# Fitting a minibinder to an HD/PDEase domain protein

The target is an HD/PDEase domain-containing protein, and the sequence used here may be just one domain of it. The site lies along its C-terminal helix and tail, together with part of a neighboring helix.

Target sequence: MLQLPESEFILKKLTDELAPHLHYHSVAHTIDVFKTAEYLAEKENIDVADTKLLLIAALYHDSGYLHQSVGHESVSCKIASDVLPTFGYNPDEVEKIKTIIKATQLPQNPGSKLEKIICDADLDYLGRDDFFETGYKLYLEMLAEGRIANEEDWNRLQVDFLRQHRYFTTTAQQLRNKKKDQNLTILLSKLLP

The starting design is a helical minibinder of 85 residues: QNEANKKLIKALAKILVKLGKEIKELLKDNSPASKKKIKKIASEYVEIFFQVYDLYQESNDDDDDDAADKLYDEFLVVAEKIYDF

A model of the two together, with the target as the first chain:
């Protein structure tokens, strides 16, 4: 699905045009979410038609970062609405893709199975071995945007975020919950006296 | 050598249990004296926890991985209580 014309279109724009300070919200993140969503869709027995819509939503979900960080989800939906019809997507398909994109907005509150899958894919890194490396990229990005002041504030934000976060699919829970708890434990040890 | 490490792990784990219980008891009291004592004991608790965990990692024993996981779980419970305090 990465070789579809609509997929190549958005990946090229992200590669060419994303601001250099976007260390976390990069092309690599978009591809990571795509591959994780593909894995979760398979394990959660999602049909081929819905899988296609989910994976296109994954590729477009952060496209709003071409313009802005705050409120990027609505900009991503506008890009999907403008672009996907030119590649043959009908209004019902576009609307479903936009619903999946909107589910990635924080705080997460997915209703449908596809919304749960994209939410788990978008935050898969919270329960991975590369959590601290990946999270540091987001710290640098937020620091450059003036949205975080220092590492102590960042560590507190991460603790609060991990404590509120939950994975929604059984597959992600089984795969990621243990490591997420270990990552939270390490963060807490940095903040205790 | 390996027997000495197992005895050390066992001794440090007992200290962790004692400190964890003491912290939980102090958390029931919101006085300035309790807060100051929690701060001192929490520092020791964190230090000893990582000493025990590092010793488990060095052992390369699969049975020790389960023990390390249990220590992580207990540390998380206590650490979250301190964080919320």
């Amino acid at each position: 699905m990465l070789q579809l014309p609509e997929s190549e279109f958005i990946l090229k724009k992200l590669t060419d045009e994303l601001a250099p300070h976007l260390h976390y919200h990069s092309v690599a993140h978009t591809i990571d979410v795509f591959k994780t969503a593909e894995y979760l869709a398979e394990k959660e027995n999602i049909d081929v038609a819905d899988t296609k819509l989910l994976l296109i939503a994954a590729l477009y979900h952060d496209s709003g970062y071409l313009h802005q960080s705050v409120g990027h989800e609505s900009v991503s939906c506008k890009i999907a609405s403008d672009v996907l019809p030119t590649f043959g997507y009908n209004p019902d398909e576009v609307e479903k893709i936009k619903t999946i994109i909107k589910a990635t907005q924080l705080p997460q509150n997915p209703g449908s199975k596809l919304e749960k899958i994209i939410c788990d894919a978008d935050l898969d890194y919270l329960g991975r071995d590369d959590f601290f490396e990946t999270g540091y990229k987001l710290y640098l990005e937020m620091l450059a945007e003036g949205r975080i002041a220092n590492e102590e504030d960042w560590n507190r934000l991460q603790v609060d975020f991990l404590r509120q976060h939950r994975y929604f699919t059984t597959t992600a829970q089984q795969l990621r919950n243990k490591k997420k708890d270990q990552n939270l434990t390490i963060l807490l040890s940095k903040l205790l006296p | 050598q390996n027997e000495a490490n197992k005895k050390l792990i066992k001794a440090l784990a007992k200290i962790l249990v004692k400190l964890g219980k003491e912290i939980k008891e102090l958390l029931k009291d919101n006085s300035p004296a309790s807060k100051k004592k929690i701060k001192k004991i929490a520092s020791e608790y964190v230090e000893i926890f990582f000493q025990v965990y590092d010793l488990y990692q060095e052992s390369n024993d699969d049975d020790d991985d389960d023990a390390a996981d249990k220590l992580y779980d207990e540390f998380l419970v206590v650490a979250e209580k301190i964080y919320d305090f």

All structures and effects on binding described here are predicted by computation, and none has been measured. Each step makes one or more changes to the parent, meaning the best design so far, and is compared with it. Changes are always to the binder.

## The binder's second and third helices

Step 1. What happens with S43Q and F50T in helix 2 and D84Q in helix 3?

Result: A predicted loss, so the starting design remains the parent. The changes lengthen a polar side chain, replace an aromatic ring with a small polar group and remove a negative charge. Neither design can be placed reliably on the target, so contacts cannot explain the loss.

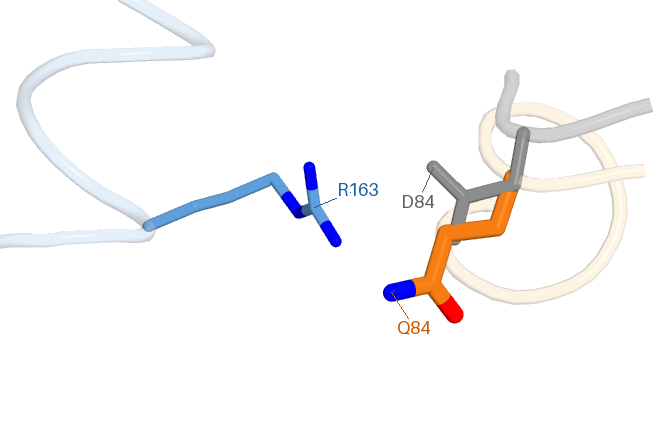
D84Q is shown with target R163, with the old side chain in gray, the new one in orange and the target's residues in blue. Only one of the repeated predictions is pictured each time, with dashes for its possible hydrogen bonds; only those that persist from model to model count as bonds in the text.

Step 2. How does helix 3 respond to Y72E, Y83R and D84H?

Result: Predicted affinity decreases, and the changes are dropped. Two tyrosines become charged residues, and an aspartate becomes histidine. Giving up aromatic surface may leave less to bury against the target, but this is conjecture, since neither design has a dependable binding position.

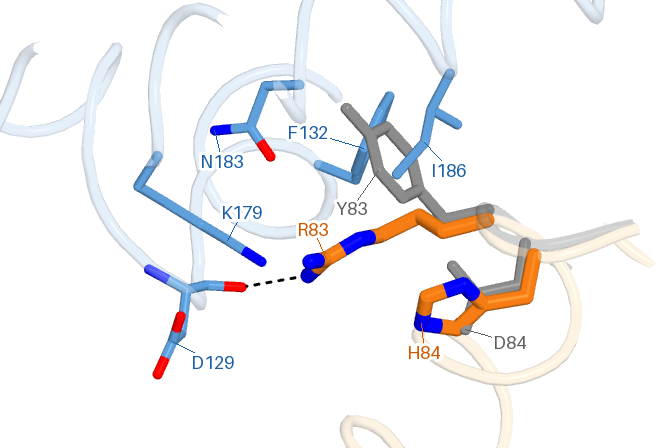
Y83R and D84H are shown with target D129, F132, K179, N183 and I186, with the old binder laid onto the new pose.

Step 3. What about D66E, Y72L and F75N in the same helix?

Result: Predicted affinity is essentially unchanged, and the parent stays. This variant does settle on the target. Its L72 rests against target Q182, its N75 grazes target T185, and its E66 finds no lasting partner. Having a definite position evidently does not guarantee a better design.

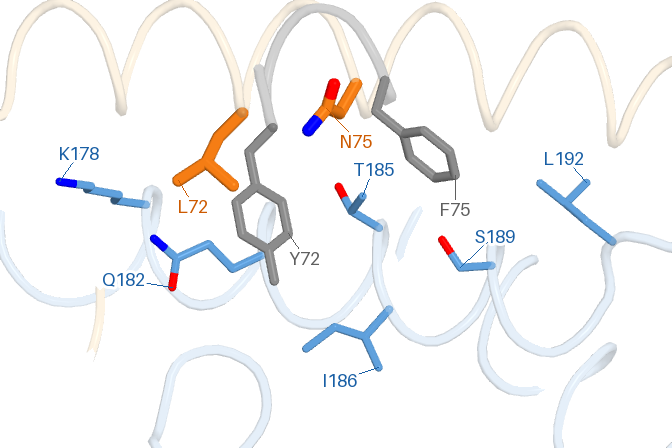
Y72L and F75N are shown with target K178, Q182, T185, I186, S189 and L192.

Step 4. What follows from K40E and F50I in helix 2, with D62S in a loop?

Result: The modelled interface improves, and this variant becomes the parent. Unlike the starting design, it has a well-defined position, in which I50 brushes target S189. Binder E40 and S62 make no steady contact. Isoleucine keeps position 50 hydrophobic with less bulk than phenylalanine, but so faint a contact hardly explains the gain, and no single change can take the credit.

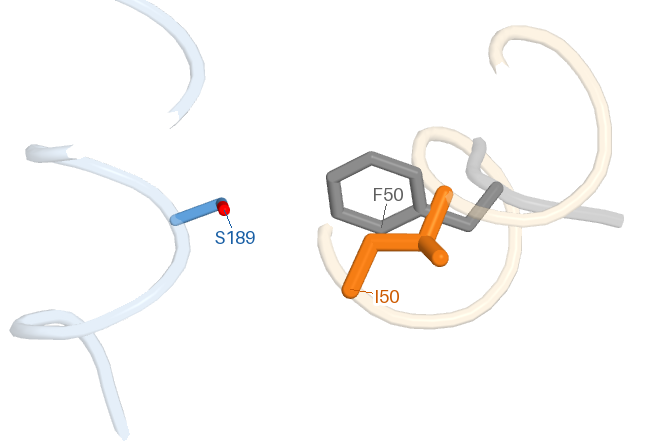
F50I is shown with target S189.

## The target's C-terminal end

Step 5. What do K39Y and F49N do in helix 2?

Result: The modelled interface deteriorates, and the parent is kept. In the parent, K39 lies against target P193 and F49 against target T185, whereas the variant has no reliable placement. A small polar asparagine probably cannot cover the threonine's methyl group as phenylalanine does, although the tyrosine at 39 may also contribute to the loss.

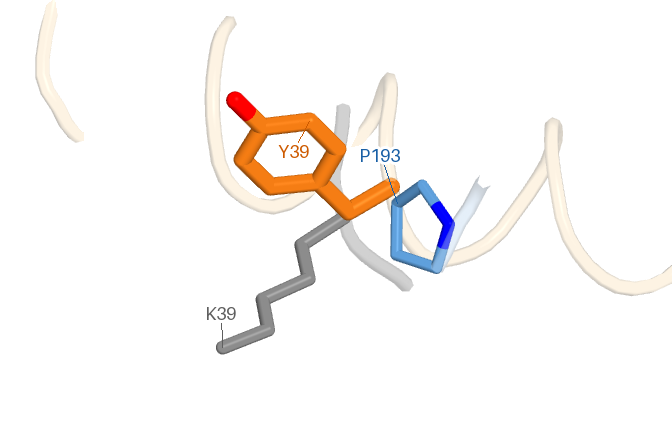
K39Y is shown with target P193.

Step 6. How does the design fare with S43E and V46L in helix 2 and F75L in helix 3?

Result: A large predicted loss, and none of the changes is kept. The parent's V46 nestles against target S189 and L192, its S43 skims target P193, and its F75 leans on target T185. The variant no longer settles in a clear position. Leucine may be too long for the space valine fills, and glutamate may be unwelcome near the target's terminal carboxylate. Losing the ring at 75 is another possible cause.

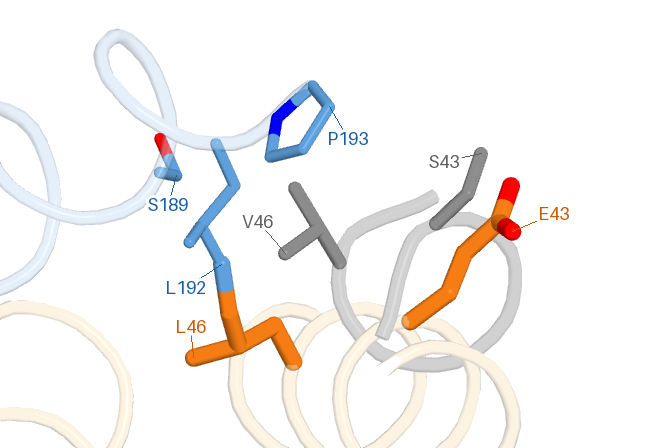
V46L and S43E are shown with target S189, L192 and P193.

## The patch around target R163 and the binder's outlying positions

Step 7. What is the effect of Q57E in helix 2 together with E80L in helix 3?

Result: Predicted affinity increases, and both changes are carried forward. Binder E80 forms a salt bridge with target R163. Leucine gives that up, but still lies against the arginine and also reaches target L188. Position 57 has no steady contact before or after. A plausible reading is that covering the leucine and the arginine's hydrocarbon stem is worth more than the charge pair, though E80L is not tested alone.

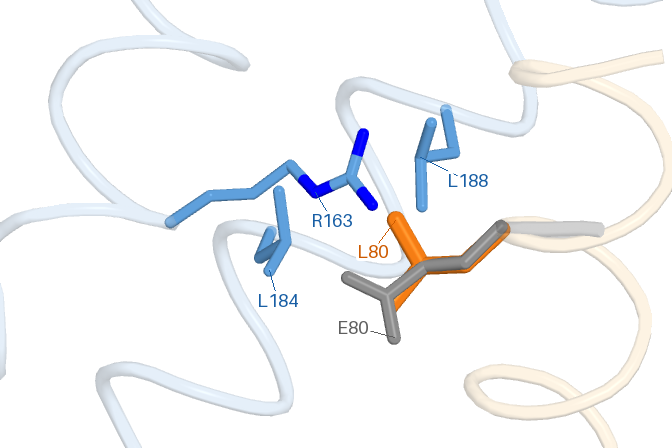
E80L is shown with target R163, L184 and L188.

Step 8. What does F85V do at the binder's C terminus?

Result: The modelled interface is about as good as before, so the parent stays. Neither phenylalanine nor the smaller valine engages the target from this loop position. Binder Y83 picks up a contact with target L192, without a clear benefit.

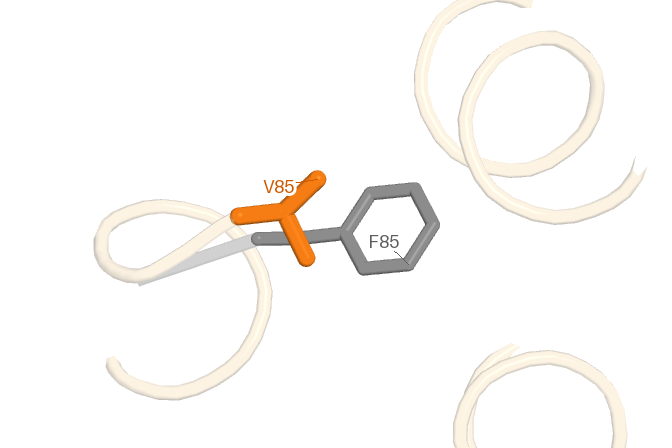
F85V is shown, with no target residue close enough to be drawn.

Step 9. And what of A11K, in helix 1?

Result: A predicted gain, which makes this variant the parent. Neither alanine nor lysine is in steady touch with the target, so contacts do not explain it. The lysine might act indirectly, through the binder's overall charge or the stability of its fold.

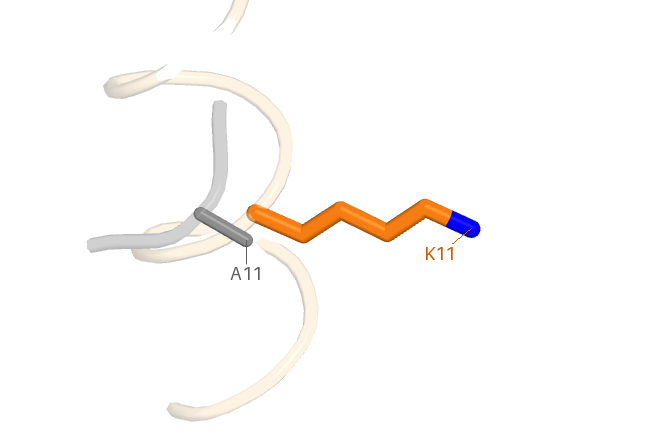
A11K is shown, with no target residue near enough to appear.

Step 10. What happens when helix 3 takes L76F, L80R and Y83Q?

Result: Predicted affinity decreases sharply, and the variant is discarded. In the parent, L76 sits against target D181 and L184, and L80 against target R163 and L188. Binder Y83 covers target V159 and L188 and hydrogen-bonds to target D160. The variant cannot be positioned with confidence. Arginine at 80 would bring a positive charge beside target R163, glutamine at 83 lacks a ring to cover the nonpolar patch, and phenylalanine at 76 may crowd it. Any of these could contribute.

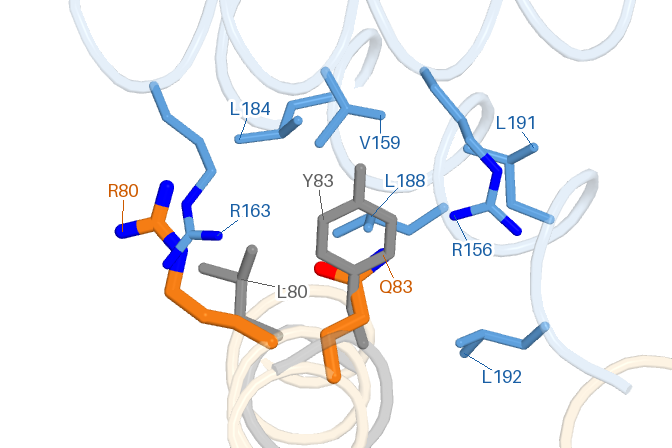
Y83Q and L80R are shown with target R156, V159, R163, L184, L188, L191 and L192, with the variant laid onto the earlier design's pose.

## Along the target's C-terminal helix and tail

Step 11. What does S43K do on its own in helix 2?

Result: Predicted affinity holds roughly level, and the change is not kept. Serine only just reaches target P193, while the longer lysine lies against it. Extra contact at this tip of the target seems to be worth little by itself.

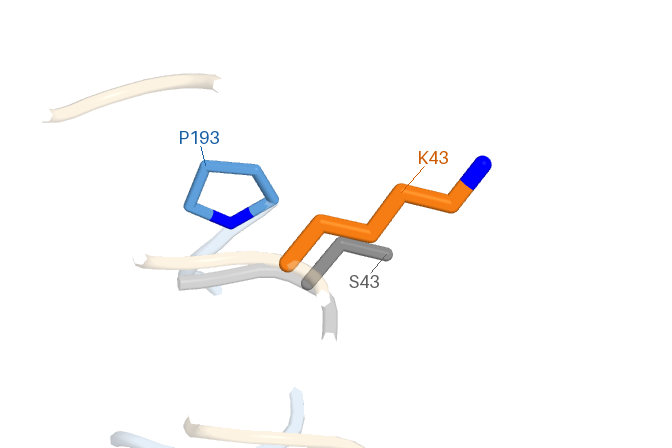
S43K is shown with target P193.

Step 12. How do K70R and Y72L, both in helix 3, affect the design?

Result: The pair brings a predicted loss, leaving the parent in place. Position 70 has no lasting contact with either side chain. Binder L72 keeps the tyrosine's contact with target Q182 and adds target T185, but elsewhere binder Y53 loses its hold on target I186. That loss may outweigh the added contact, which is a reason to look beyond the changed residue.

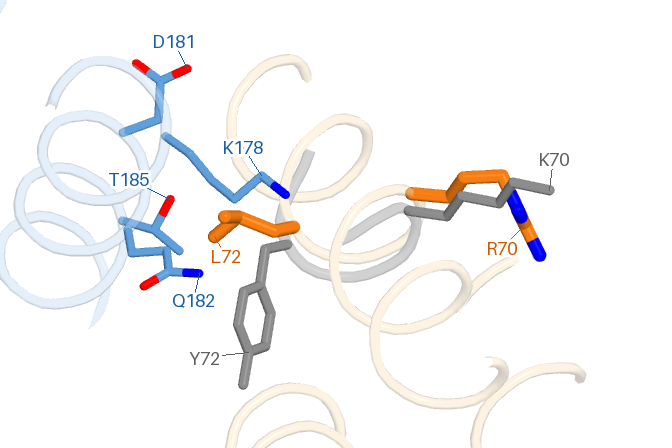
Y72L and K70R are shown with target K178, D181, Q182 and T185.

Step 13. What if Y72L comes with F49L and Q51E in helix 2?

Result: The modelled interface improves, and all three changes enter the parent. The binder shifts on the target. Its L49 meets target T185 as the phenylalanine does, position 72 lets go of target Q182, and position 51 remains without a steady partner.

Elsewhere, binder I50 now presses on target T185 and I186, and binder K39 on target P193. Binder A42, Y53 and D69 lose their packing against target P193, I186 and K178, respectively. Trimming two aromatic side chains may let helix 2 seat differently. Since Y72L also appears in a neutral step and a losing one, the gain is best assigned to the combination.

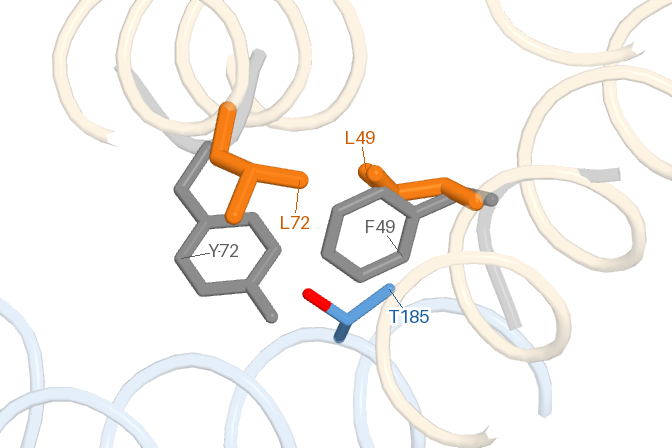
F49L and Y72L are shown with target T185, with the old binder laid onto the new pose.

## The center and edges of the site

Step 14. What comes of V46T and E57Y in helix 2, plus L80Y in helix 3?

Result: The modelled interface deteriorates badly, and the parent is retained. Binder T46 keeps valine's contacts with target S189 and L192, but brings a hydroxyl into a partly nonpolar spot. Binder E57, though close to the like-charged target D129, now forms a salt bridge with target K179, which tyrosine reduces to a glancing touch. Binder Y80 keeps target R163 and L188 and adds L184, while binder L76 loses that same residue. Contact with target K178 passes from binder Y53 to Y56.

A buried hydroxyl, a lost charge pair and crowding by the tyrosine at 80 are all plausible costs, and this step cannot separate them.

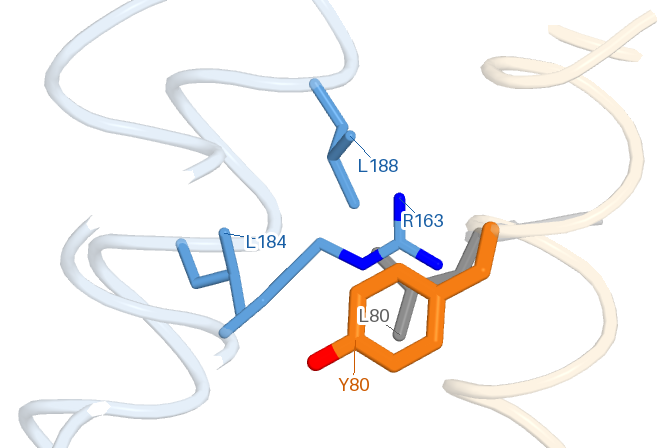
L80Y is shown with target R163, L184 and L188.

Step 15. What do A42G and S43K in helix 2 do alongside F85V at the C terminus?

Result: Predicted affinity increases, and all three changes are kept. Glycine at 42 grazes target L192, just as alanine does. Binder K43 lightly touches target L192 and P193, where serine has no steady contact, and position 85 still has no partner. Binder Y83 gains a hydrogen bond to target R156, which may help. S43K and F85V are each neutral alone on earlier parents, but the binder has since shifted, so A42G cannot be singled out.

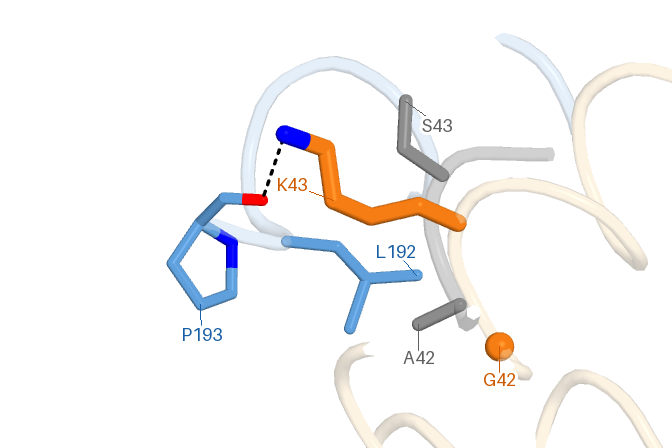
S43K and A42G are shown with target L192 and P193.

## The whole interface

The best design comes from step 15 and represents a large predicted gain over the start. It carries A11K, K40E, A42G, S43K, F49L, F50I, Q51E, Q57E, D62S, Y72L, E80L and F85V.

Its sequence is: QNEANKKLIKKLAKILVKLGKEIKELLKDNSPASKKKIKEIGKEYVEILIEVYDLYEESNDSDDDDAADKLLDEFLVVALKIYDV

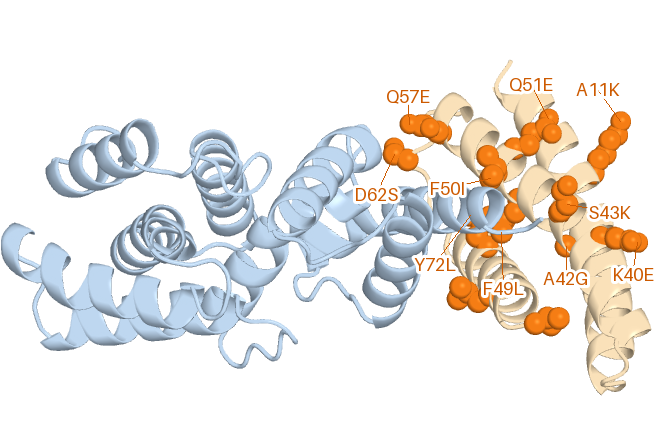
The whole final complex is shown with the target in pale blue, the binder in pale orange and the side chains that differ from the start as orange spheres.

The predictions favor two binder helices laying nonpolar side chains along the target's C-terminal helix, although most positional preferences are inferred from grouped changes. On helix 2, they favor aliphatic residues. V46 sits among target T185, L188, S189 and L192, L49 meets target T185, and I50 covers target T185 and I186. The aromatic Y53 extends this surface over target K178, D181, Q182 and T185.

On helix 3, the favored design sets L76 against target D181 and L184, L80 against target R163 and L188, and I82 against target L192. Tyrosine appears to suit position 83, where it covers target V159, L188 and L191 and hydrogen-bonds to target R156.

Around this center, the modelled binder offers acidic side chains. E57, D69 and D84 pair with target K179, K178 and R163, respectively, and D54 hydrogen-bonds to target Q182. At the tail, binder K39 rests on target P193. The charge match is imperfect, with binder E57 near target D129 and binder D73 near target D181.

The predictions disfavor combinations that put polar residues at 46, 49 or 50, enlarge 46 or 76, place arginine or tyrosine at 80, or remove the ring at 83. They favor a snug hydrophobic center, with complementary charges at its rim.